The target was the cyclic nucleotide-binding domain protein from Enterocloster.

Target sequence: MMEERWSYVCNGTLEGQEKFAQRFLDEAVVREQPAGTYLCRQGDPAACLYLLLDGVVENSVILEDGRKKINMLYTGMSLLGVSCLDEEVCMVNLRCLTRVRTARVHRQAVRAWPPEMLLPVAMCQTYKMQGVYRQLREQVFLSTEEHLLKILEDLEASGALSGEYGLKRVSHQLLADMAGLSRVQASNLIGRLAARSLLSRTQLEMLRLGGQEVRNDG

Starting binder: MDIEKFIKELRKIRDGERFLLRKLNDSKSNVNKEDLDELGEQIEELVDELVEIIEELKDEEDK

This is the structural model for those sequences.
């Protein structure tokens, strides 16, 4: 039976794998990148395996109708770019939502790793697939409002909002892209959730819904 | 050690992930409980197969 884990914000896929993480870091080049930059874009050469040390990275695609869909957010010691082992180009966009620190190893070195280094890489990929399965399950069983609440809960639980490298706010557009909604749809749902007092104080603060204080008169 | 065997199995996992994403992102997709149960079983089989291959590769390396 699968353990229940995150659905929308991948973190801790290397929990319990401290020896792997140390050996990764021994071979890796550590770099810092500003928010808004990319680890890779669709079509770029798939050159590296990345270990996300700090910050938040989004995995997204542009759908056939031109809309952006975020497949997953990554934080907390997550492996990214595993397709470098067998793909010539990046098939997704890996964009830094915050300033990030990554440790990176070139694909040629990864391909030379012994099996004990490859198993954690493979298990991270299974956890990602299981996360997408859980998203699909939630799409079947949850209302759109419950779906948005689950995304907010995953963000809170993941640590994506914490520390120097954390997200400082969650935009309506970010939620829309994660939920597969238009920004207007997401904004309307958020407004309804707030009006019904279904958002926690923390969730209101991350969404910055308390910024219009003049409503106290009306 | 046969890295290509590992990559082949890893590709199956990634192909499974992409199939699930296509179902999730396709507005015309109708996934029901029975579909989820079948997909869940297929995912478990893929994971089990991957683990077996890795253990085989580890045993070969020890020789």
């Amino acid at each position: 039976m699968m353990e229940e884990r995150w659905s929308y914000v991948c973190n801790g896929t290397l929990e319990g794998q401290e020896k792997f993480a140390q050996r990764f870091l021994d071979e890796a080049v550590v770099r810092e990148q500003p928010a808004g930059t990319y680890l890779c874009r669709q079509g770029d050469p798939a050159a590296c395996l990345y270990l996300l040390l700090d910050g938040v990275v989004e995995n997204s695609v542009i759908l056939e109708d031109g809309r952006k869909k975020i497949n997953m957010l990554y934080t907390g010691m997550s492996l990214l770019g595993v397709s470098c082992l067998d793909e010539e180009v990046c098939m997704v966009n890996l964009r830094c939502l915050t300033r990030v620190r990554t440790a990176r190893v070139h694909r040629q070195a990864v391909r030379a790793w012994p099996p004990e280094m490859l198993l954690p890489v493979a298990m991270c990929q299974t956890y990602k697939m299981q996360g997408v399965y859980r998203q699909l399950r939630e799409q079947v069983f949850l209302s759109t409002e419950e779906h948005l609440l689950k995304i907010l809960e995953d963000l809170e639980a993941s640590g994506a909002l914490s520390g120097e490298y954390g997200l400082k706010r969650v935009s309506h557009q970010l939620l829309a892209d994660m939920a597969g909604l238009s920004r207007v749809q997401a904004s309307n749902l958020i407004g309804r959730l707030a009006a019904r007092s279904l958002l926690s104080r923390t969730q209101l603060e991350m969404l910055r819904l308390g910024g219009q204080e003049v409503r106290n008169d009306g | 050690m046969d890295i290509e065997k590992f990559i082949k199995e890893l590709r199956k996992i990634r192909d499974g992930e992409r199939f699930l994403l296509r179902k999730l992102n396709d507005s015309k997709s109708n996934v029901n409980k029975e579909d989820l149960d079948e997909l869940g079983e297929q995912i478990e089989e893929l994971v089990d197969e991957l683990v077996e291959i890795i253990e085989e590769l580890k045993d070969e390396e020890d020789k």

All structures and effects described here were predicted by computation, and none has been verified by experiment.

Round 1 made four swaps in the binder: Arg11Tyr, Ile13Asn, Asn25Val and Lys33Leu. Arg11 had formed a salt bridge with target Asp86, Ile13 had lain against target Gln125, Thr126 and Met129, Asn25 had made only glancing contact, and Lys33 had met target Phe141. The set was expected to reduce affinity sharply, so the starting design remained the parent. Tyr11 still touched Asp86 but could not pair with its charge, and Asn13 kept only Met129. Either loss could have contributed.

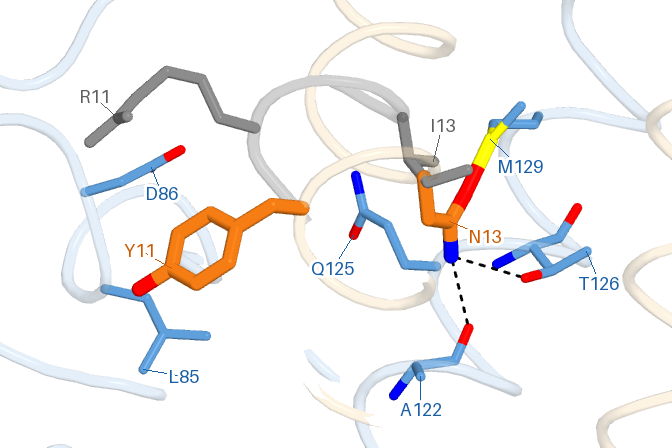
Ile13Asn and Arg11Tyr near target Asp86, Gln125, Thr126 and Met129, with old side chains gray, new ones orange and target residues blue. Dashes in these pictures mark polar contacts in a single prediction; only those that persist from model to model count as bonds in the text.

Round 2 combined Ile7Ala, Leu20Phe, Leu50Phe and Ile54Gln. On the target, Ile7 had touched Asp86, Leu20 had covered Val132 and Tyr133, Leu50 had met Ala122, and Ile54 had met Leu119. A large reduction in affinity was expected, and the swaps were dropped. Both phenylalanines reached more of the target and Gln54 kept its partner, but Ala7 lost contact. The rings may have crowded the interface, or the lost isoleucines may have mattered.

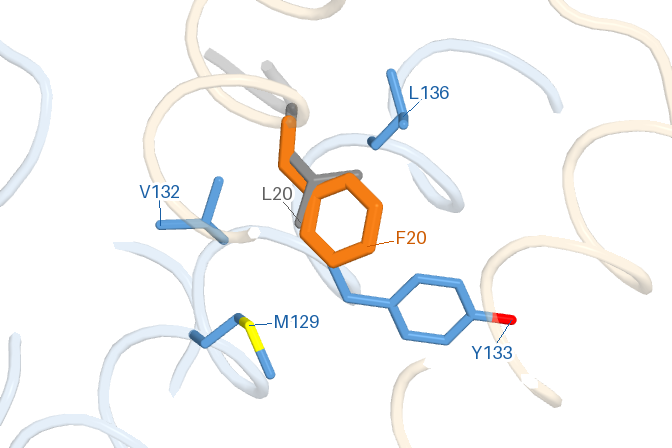
Leu20Phe beside target Met129, Val132 and Tyr133.

In round 3, Leu20Ile and Leu39Met altered two leucines that converged on target Tyr133 from the binder's first and second helices. Expected affinity hardly moved, and the parent stayed. Both new side chains retained Tyr133 and added target Leu136, suggesting that similarly sized hydrophobic residues were interchangeable here.

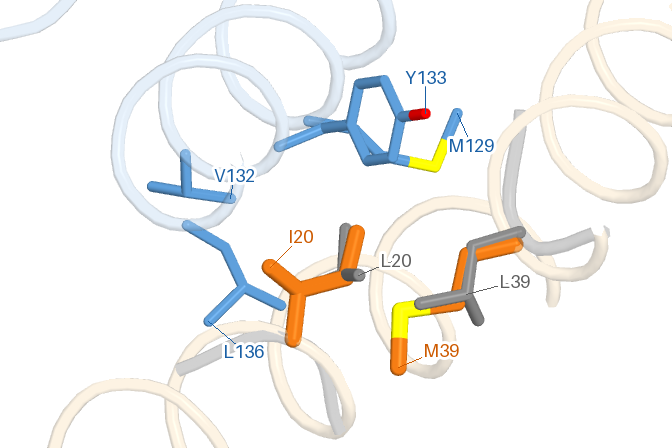
Leu20Ile and Leu39Met around target Val132, Tyr133 and Leu136.

Round 4 tried Gly16Leu, at a first-helix position just grazing target Met129, and Val31Tyr, at a loop position resting on target Leu136 and Val140. The pair was expected to reduce affinity and was set aside. Leu16 settled against Met129, while Tyr31 largely lost the valine's contacts. The ring probably fitted that hydrophobic patch less well than a compact branched side chain.

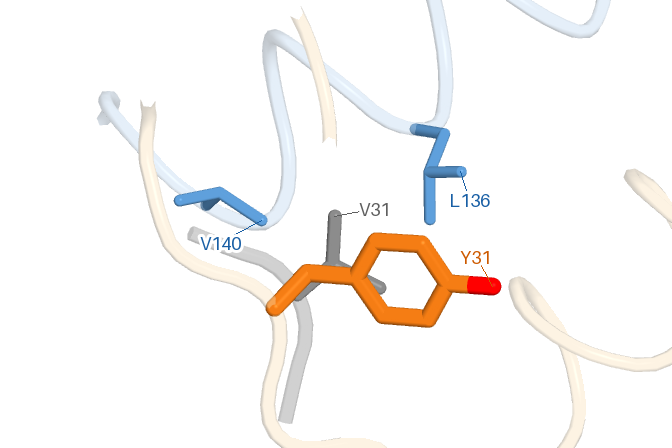
Val31Tyr next to target Leu136 and Val140.

Round 5 paired Phe6Val with Leu57Tyr. Phe6 had leaned on target Leu118 and Ala122, and Leu57, late in the second helix, on target Pro115. Together the swaps were expected to enhance affinity, and this design became the parent. Val6 sat against target Leu118 and Leu119, while Tyr57 spanned target Pro115, Glu116 and Leu119 and hydrogen-bonded to Glu116. A ring tipped with a hydroxyl plausibly suited this partly greasy, partly acidic surface, though neither swap was tested alone.

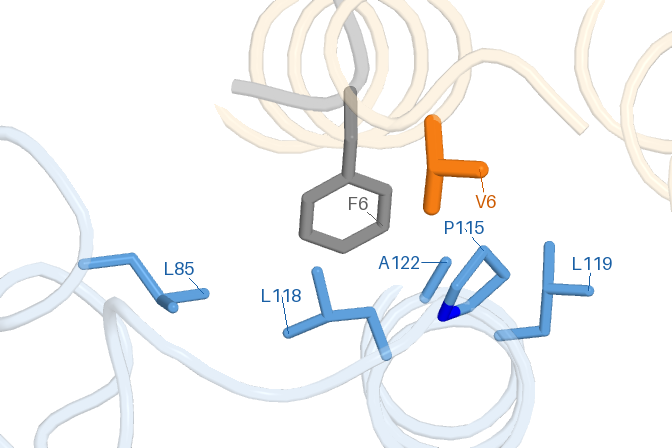
Phe6Val among target Leu118, Leu119 and Ala122.

Round 6 introduced Val6Leu, Arg18Tyr, Lys33His and Leu36Arg. Val6 had touched target Leu118 and Leu119, Arg18 had paired with target Glu87, Lys33 had met target Phe141, and Leu36 had nestled among target Leu136, Arg137, Val140 and Phe141. Affinity was expected to fall steeply, and the parent was retained. The binder could not be placed reliably, so its new contacts were unknown. One possible cause was the positive charge placed in a mostly hydrophobic site beside target Arg137.

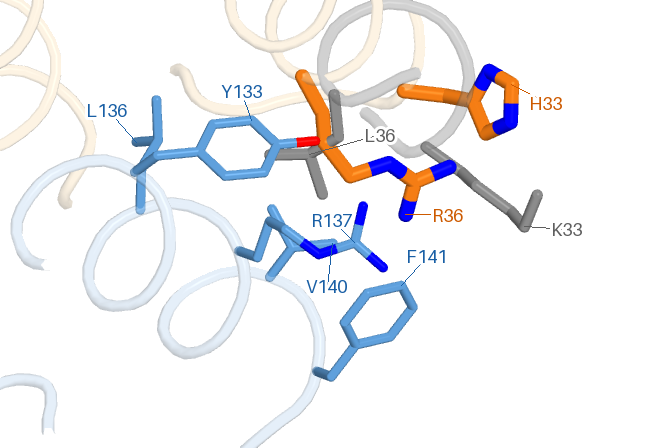
Leu36Arg and Lys33His with target Leu136, Arg137, Val140 and Phe141.

Met1Phe, Leu21Phe, Asn25Val and Gly40Ala made up round 7. Met1 and Gly40 had only brushed the target, Leu21 had touched target Asn71 and Val132, and Asn25 had touched target Leu63 and hydrogen-bonded to Asn71. With affinity expected to stay much the same, none was kept. Phe1 engaged target Pro115, Ala40 met target Tyr133, and Phe21 and Val25 lay on the target's strands. That added packing may have been offset by losing the hydrogen bond and the Val132 contact.

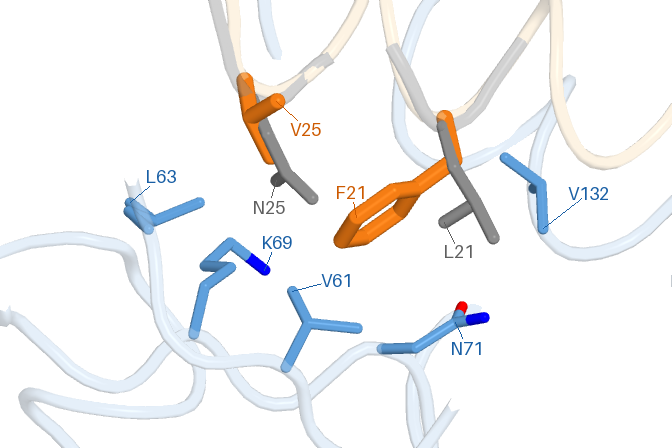
Leu21Phe and Asn25Val by target Val61, Leu63, Lys69, Asn71 and Val132.

Round 8 tested Arg14Ile and Leu50Tyr. Arg14 had formed salt bridges with target Asp86 and Glu87, and Leu50 had rested on target Ala122 and Met123. These swaps were expected to reduce affinity and went no further. Ile14 touched target Val82, and Tyr50 spread along the target helix, hydrogen-bonding to the backbone of Leu119. The gains apparently did not repay the lost charge pairing, although the ring's bulk could also have hurt.

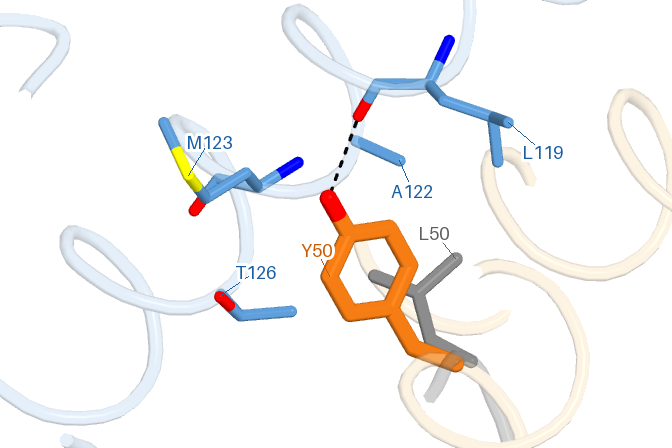
Leu50Tyr against target Leu119, Ala122, Met123 and Thr126.

Round 9 brought Ile3Phe, Val47Ile, Leu50Arg and Ile54Val. Ile3 had covered target Pro114, Pro115 and Leu118, while the other three had lined the target helix from Leu119 to Thr126. The expected result was a large loss of affinity, leaving the parent in place. Phe3 lost Pro114 and Arg50 lost target Ala122, whereas Ile47 and Val54 held their contacts. A long, charged residue facing a nonpolar stretch was a plausible cause.

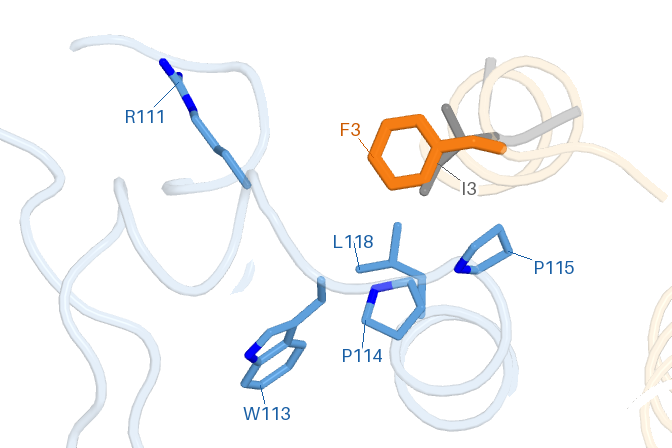
Ile3Phe near target Pro114, Pro115 and Leu118.

Round 10 made Ile13Val and Leu24Ile in the first helix. Ile13 had contacted target Gln125, Thr126 and Met129, and Leu24 had contacted target Gln135, Leu136 and Gln139. No appreciable change in affinity was expected, and the parent stood. Val13 kept the same partners, and Ile24 stopped packing against Gln139 but preserved a backbone hydrogen bond to it. Both sites seemed to tolerate modest changes in hydrophobic shape.

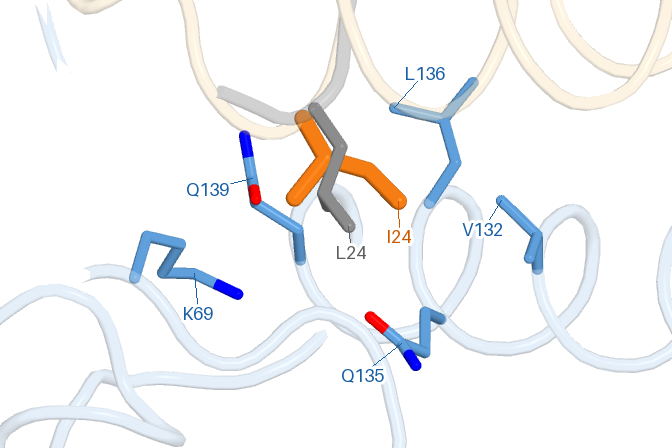
Leu24Ile beside target Gln135, Leu136 and Gln139.

Round 11 combined Leu10Val, Arg18Glu, Leu36Ala and Val51Ile. Leu10 had touched target Val121 and Ala122, Arg18 had paired with target Glu87, Leu36 had filled the patch around target Val140, and Val51 had skimmed target Met123. Expected affinity was about level, so the swaps were not adopted. Val10 met target Leu85 and Ala122, Glu18 and Ile51 made no lasting contact, and Ala36 kept only its backbone hydrogen bond to target Tyr133. A regained salt bridge between binder Glu4 and target Arg111 may have compensated, but the contacts did not fully explain the tolerance.

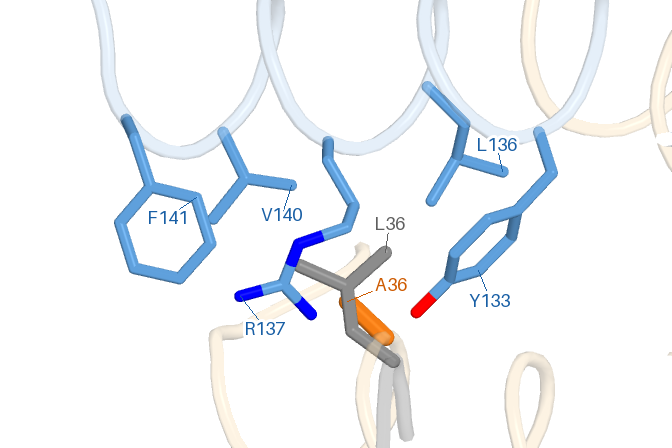
Leu36Ala with target Tyr133, Leu136, Arg137, Val140 and Phe141.

Round 12 tried Ile3Pro, Leu10Ile, Leu24Ile and Val47Ser. On the target, Ile3 had covered Pro114, Pro115 and Leu118, Leu10 had touched Val121 and Ala122, Leu24 had lain by Leu136, and Val47 had met Thr126. This combination was expected to enhance affinity, and all four swaps passed into the parent. Ile10 added target Leu85 and Leu118, and binder Glu17 gained a hydrogen bond to target Gln125, while Pro3, Ile24 and Ser47 each touched less. A snugger fit at position 10 may have helped, as may proline, which often suits a helix's first turn, but the credit could not be divided.

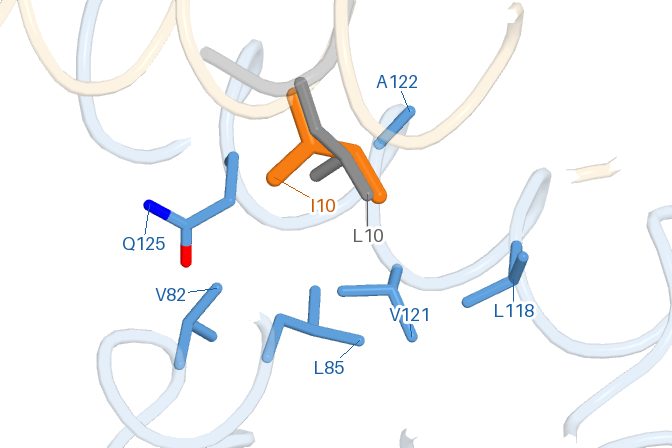
Leu10Ile among target Leu85, Leu118, Val121 and Ala122.

In round 13 the swaps were Gly16His and Leu21Gln. Gly16 had scarcely reached target Met129, and Leu21 had sat between target Asn71 and Val132. They were expected to leave affinity essentially unchanged and were not carried forward. His16 rested on Met129, and Gln21 kept both partners while hydrogen-bonding to Asn71. That polar neighbor probably made an amide an acceptable substitute for leucine.

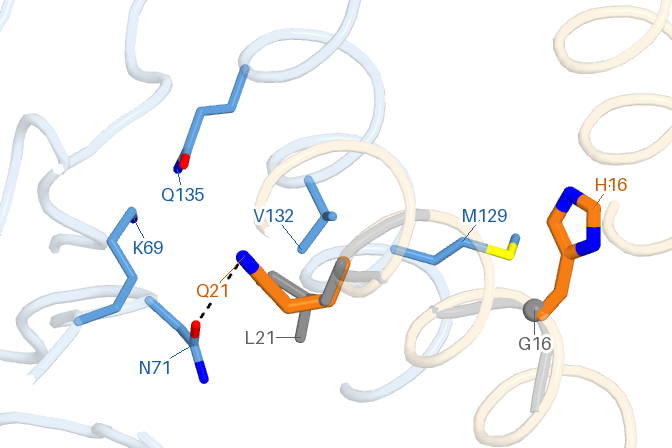
Leu21Gln and Gly16His near target Asn71, Met129 and Val132.

Round 14 applied Arg11Tyr, Ile24Ser, Lys33Leu and Tyr57Arg. Arg11 had paired with target Asp86, Ile24 had touched target Gln135 and Leu136, Lys33 had met target Phe141, and Tyr57 had spanned target Pro115, Glu116 and Leu119. Reduced affinity was expected, and the parent was kept. Arg57 gained a salt bridge to Glu116 but left Pro115, Ser24 traded its packing for a hydrogen bond to target Gln139, and Tyr11 lost the charge pairing. The new polar contacts seemed insufficient to cover those losses. As in round 1, Arg11Tyr came with Lys33Leu, so their effects remained entangled.

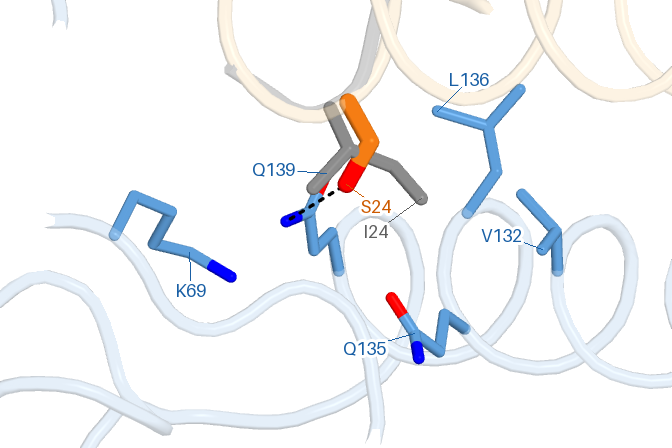
Ile24Ser beside target Gln135, Leu136 and Gln139.

Round 15 paired Pro3Leu with Leu36Trp. Pro3 had touched target Pro115, and Leu36 had lain among target Tyr133, Leu136, Arg137 and Phe141. The two were expected to reduce affinity greatly and were discarded. Leu3 shifted to target Leu118, while Trp36 kept the same partners, so the contacts explained little. Crowding by the large ring, or an altered helix start, might have been responsible.

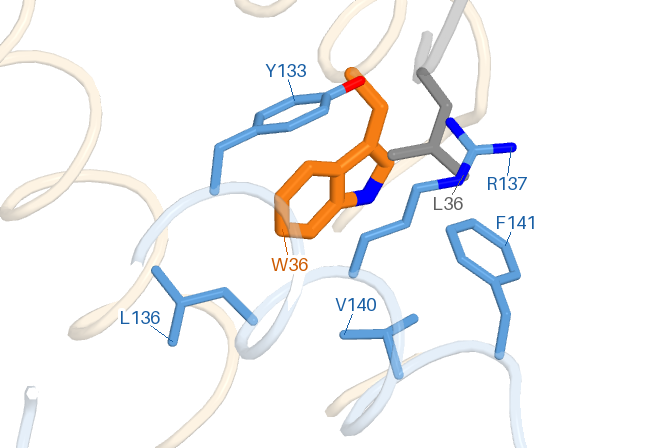
Leu36Trp among target Tyr133, Leu136, Arg137 and Phe141.

Round 16 made Ile13Val, Glu41Asp, Ile43Val and Leu50Thr. Ile13 had touched target Gln125 and Met129, Ile43 target Met129 and Tyr133, and Leu50 target Ala122 and Met123, while Glu41 had no regular partner. Affinity was expected to hold roughly steady, and the parent remained. Asp41 stayed clear of the target, the other three kept their partners, and Thr50 added a hydrogen bond to target Thr126. Position 50 seemed to accept a smaller residue more readily than a larger one.

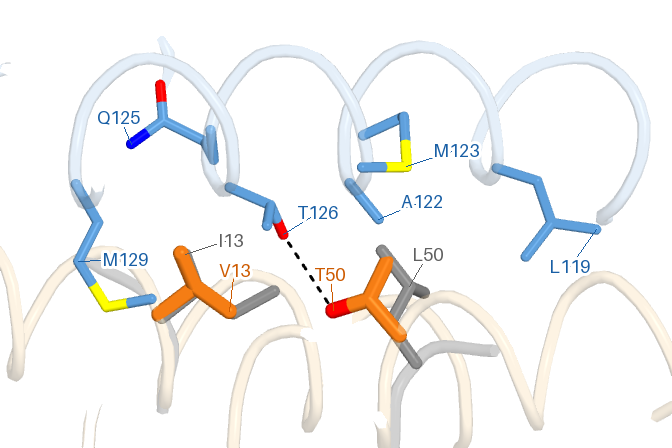
Ile13Val and Leu50Thr along target Ala122, Met123, Gln125, Thr126 and Met129.

The best design overall came from round 12 and carried Ile3Pro, Phe6Val, Leu10Ile, Leu24Ile, Val47Ser and Leu57Tyr.

Final binder: MDPEKVIKEIRKIRDGERFLLRKINDSKSNVNKEDLDELGEQIEELSDELVEIIEEYKDEEDK

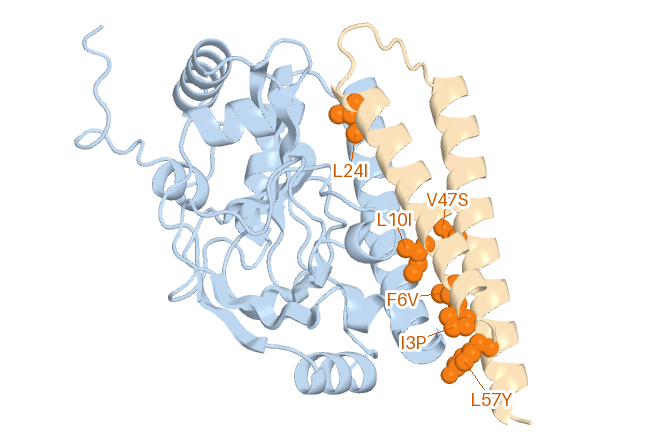
The final complex, with the target pale blue, the binder pale orange and side chains that differ from the start shown as orange spheres.

The predictions favored two binder helices laying compact hydrophobic side chains along the target's helical surface from Pro115 to Phe141, although every preference was inferred from grouped swaps. At one end, binder Pro3, Val6, Ile7 and Ile10 covered the patch around target Pro115 and Leu118, and binder Tyr57 supplied both packing and a hydrogen bond to target Glu116. Farther along, aliphatic residues at binder positions 13, 20, 24, 31 and 43 suited target Met129, Tyr133 and Leu136. Arginines at binder positions 11 and 14 matched the target's acidic Asp86 and Glu87 loop, while positions 18 and 21 were more forgiving.

The predictions went against designs that removed either of those two arginines, put small polar residues at binder positions 13 or 24, placed tyrosine at 31, or introduced an aromatic ring or arginine at 36 or 50. Smaller residues were tolerated at both 36 and 50, so the favored choice there was an uncharged side chain no larger than leucine.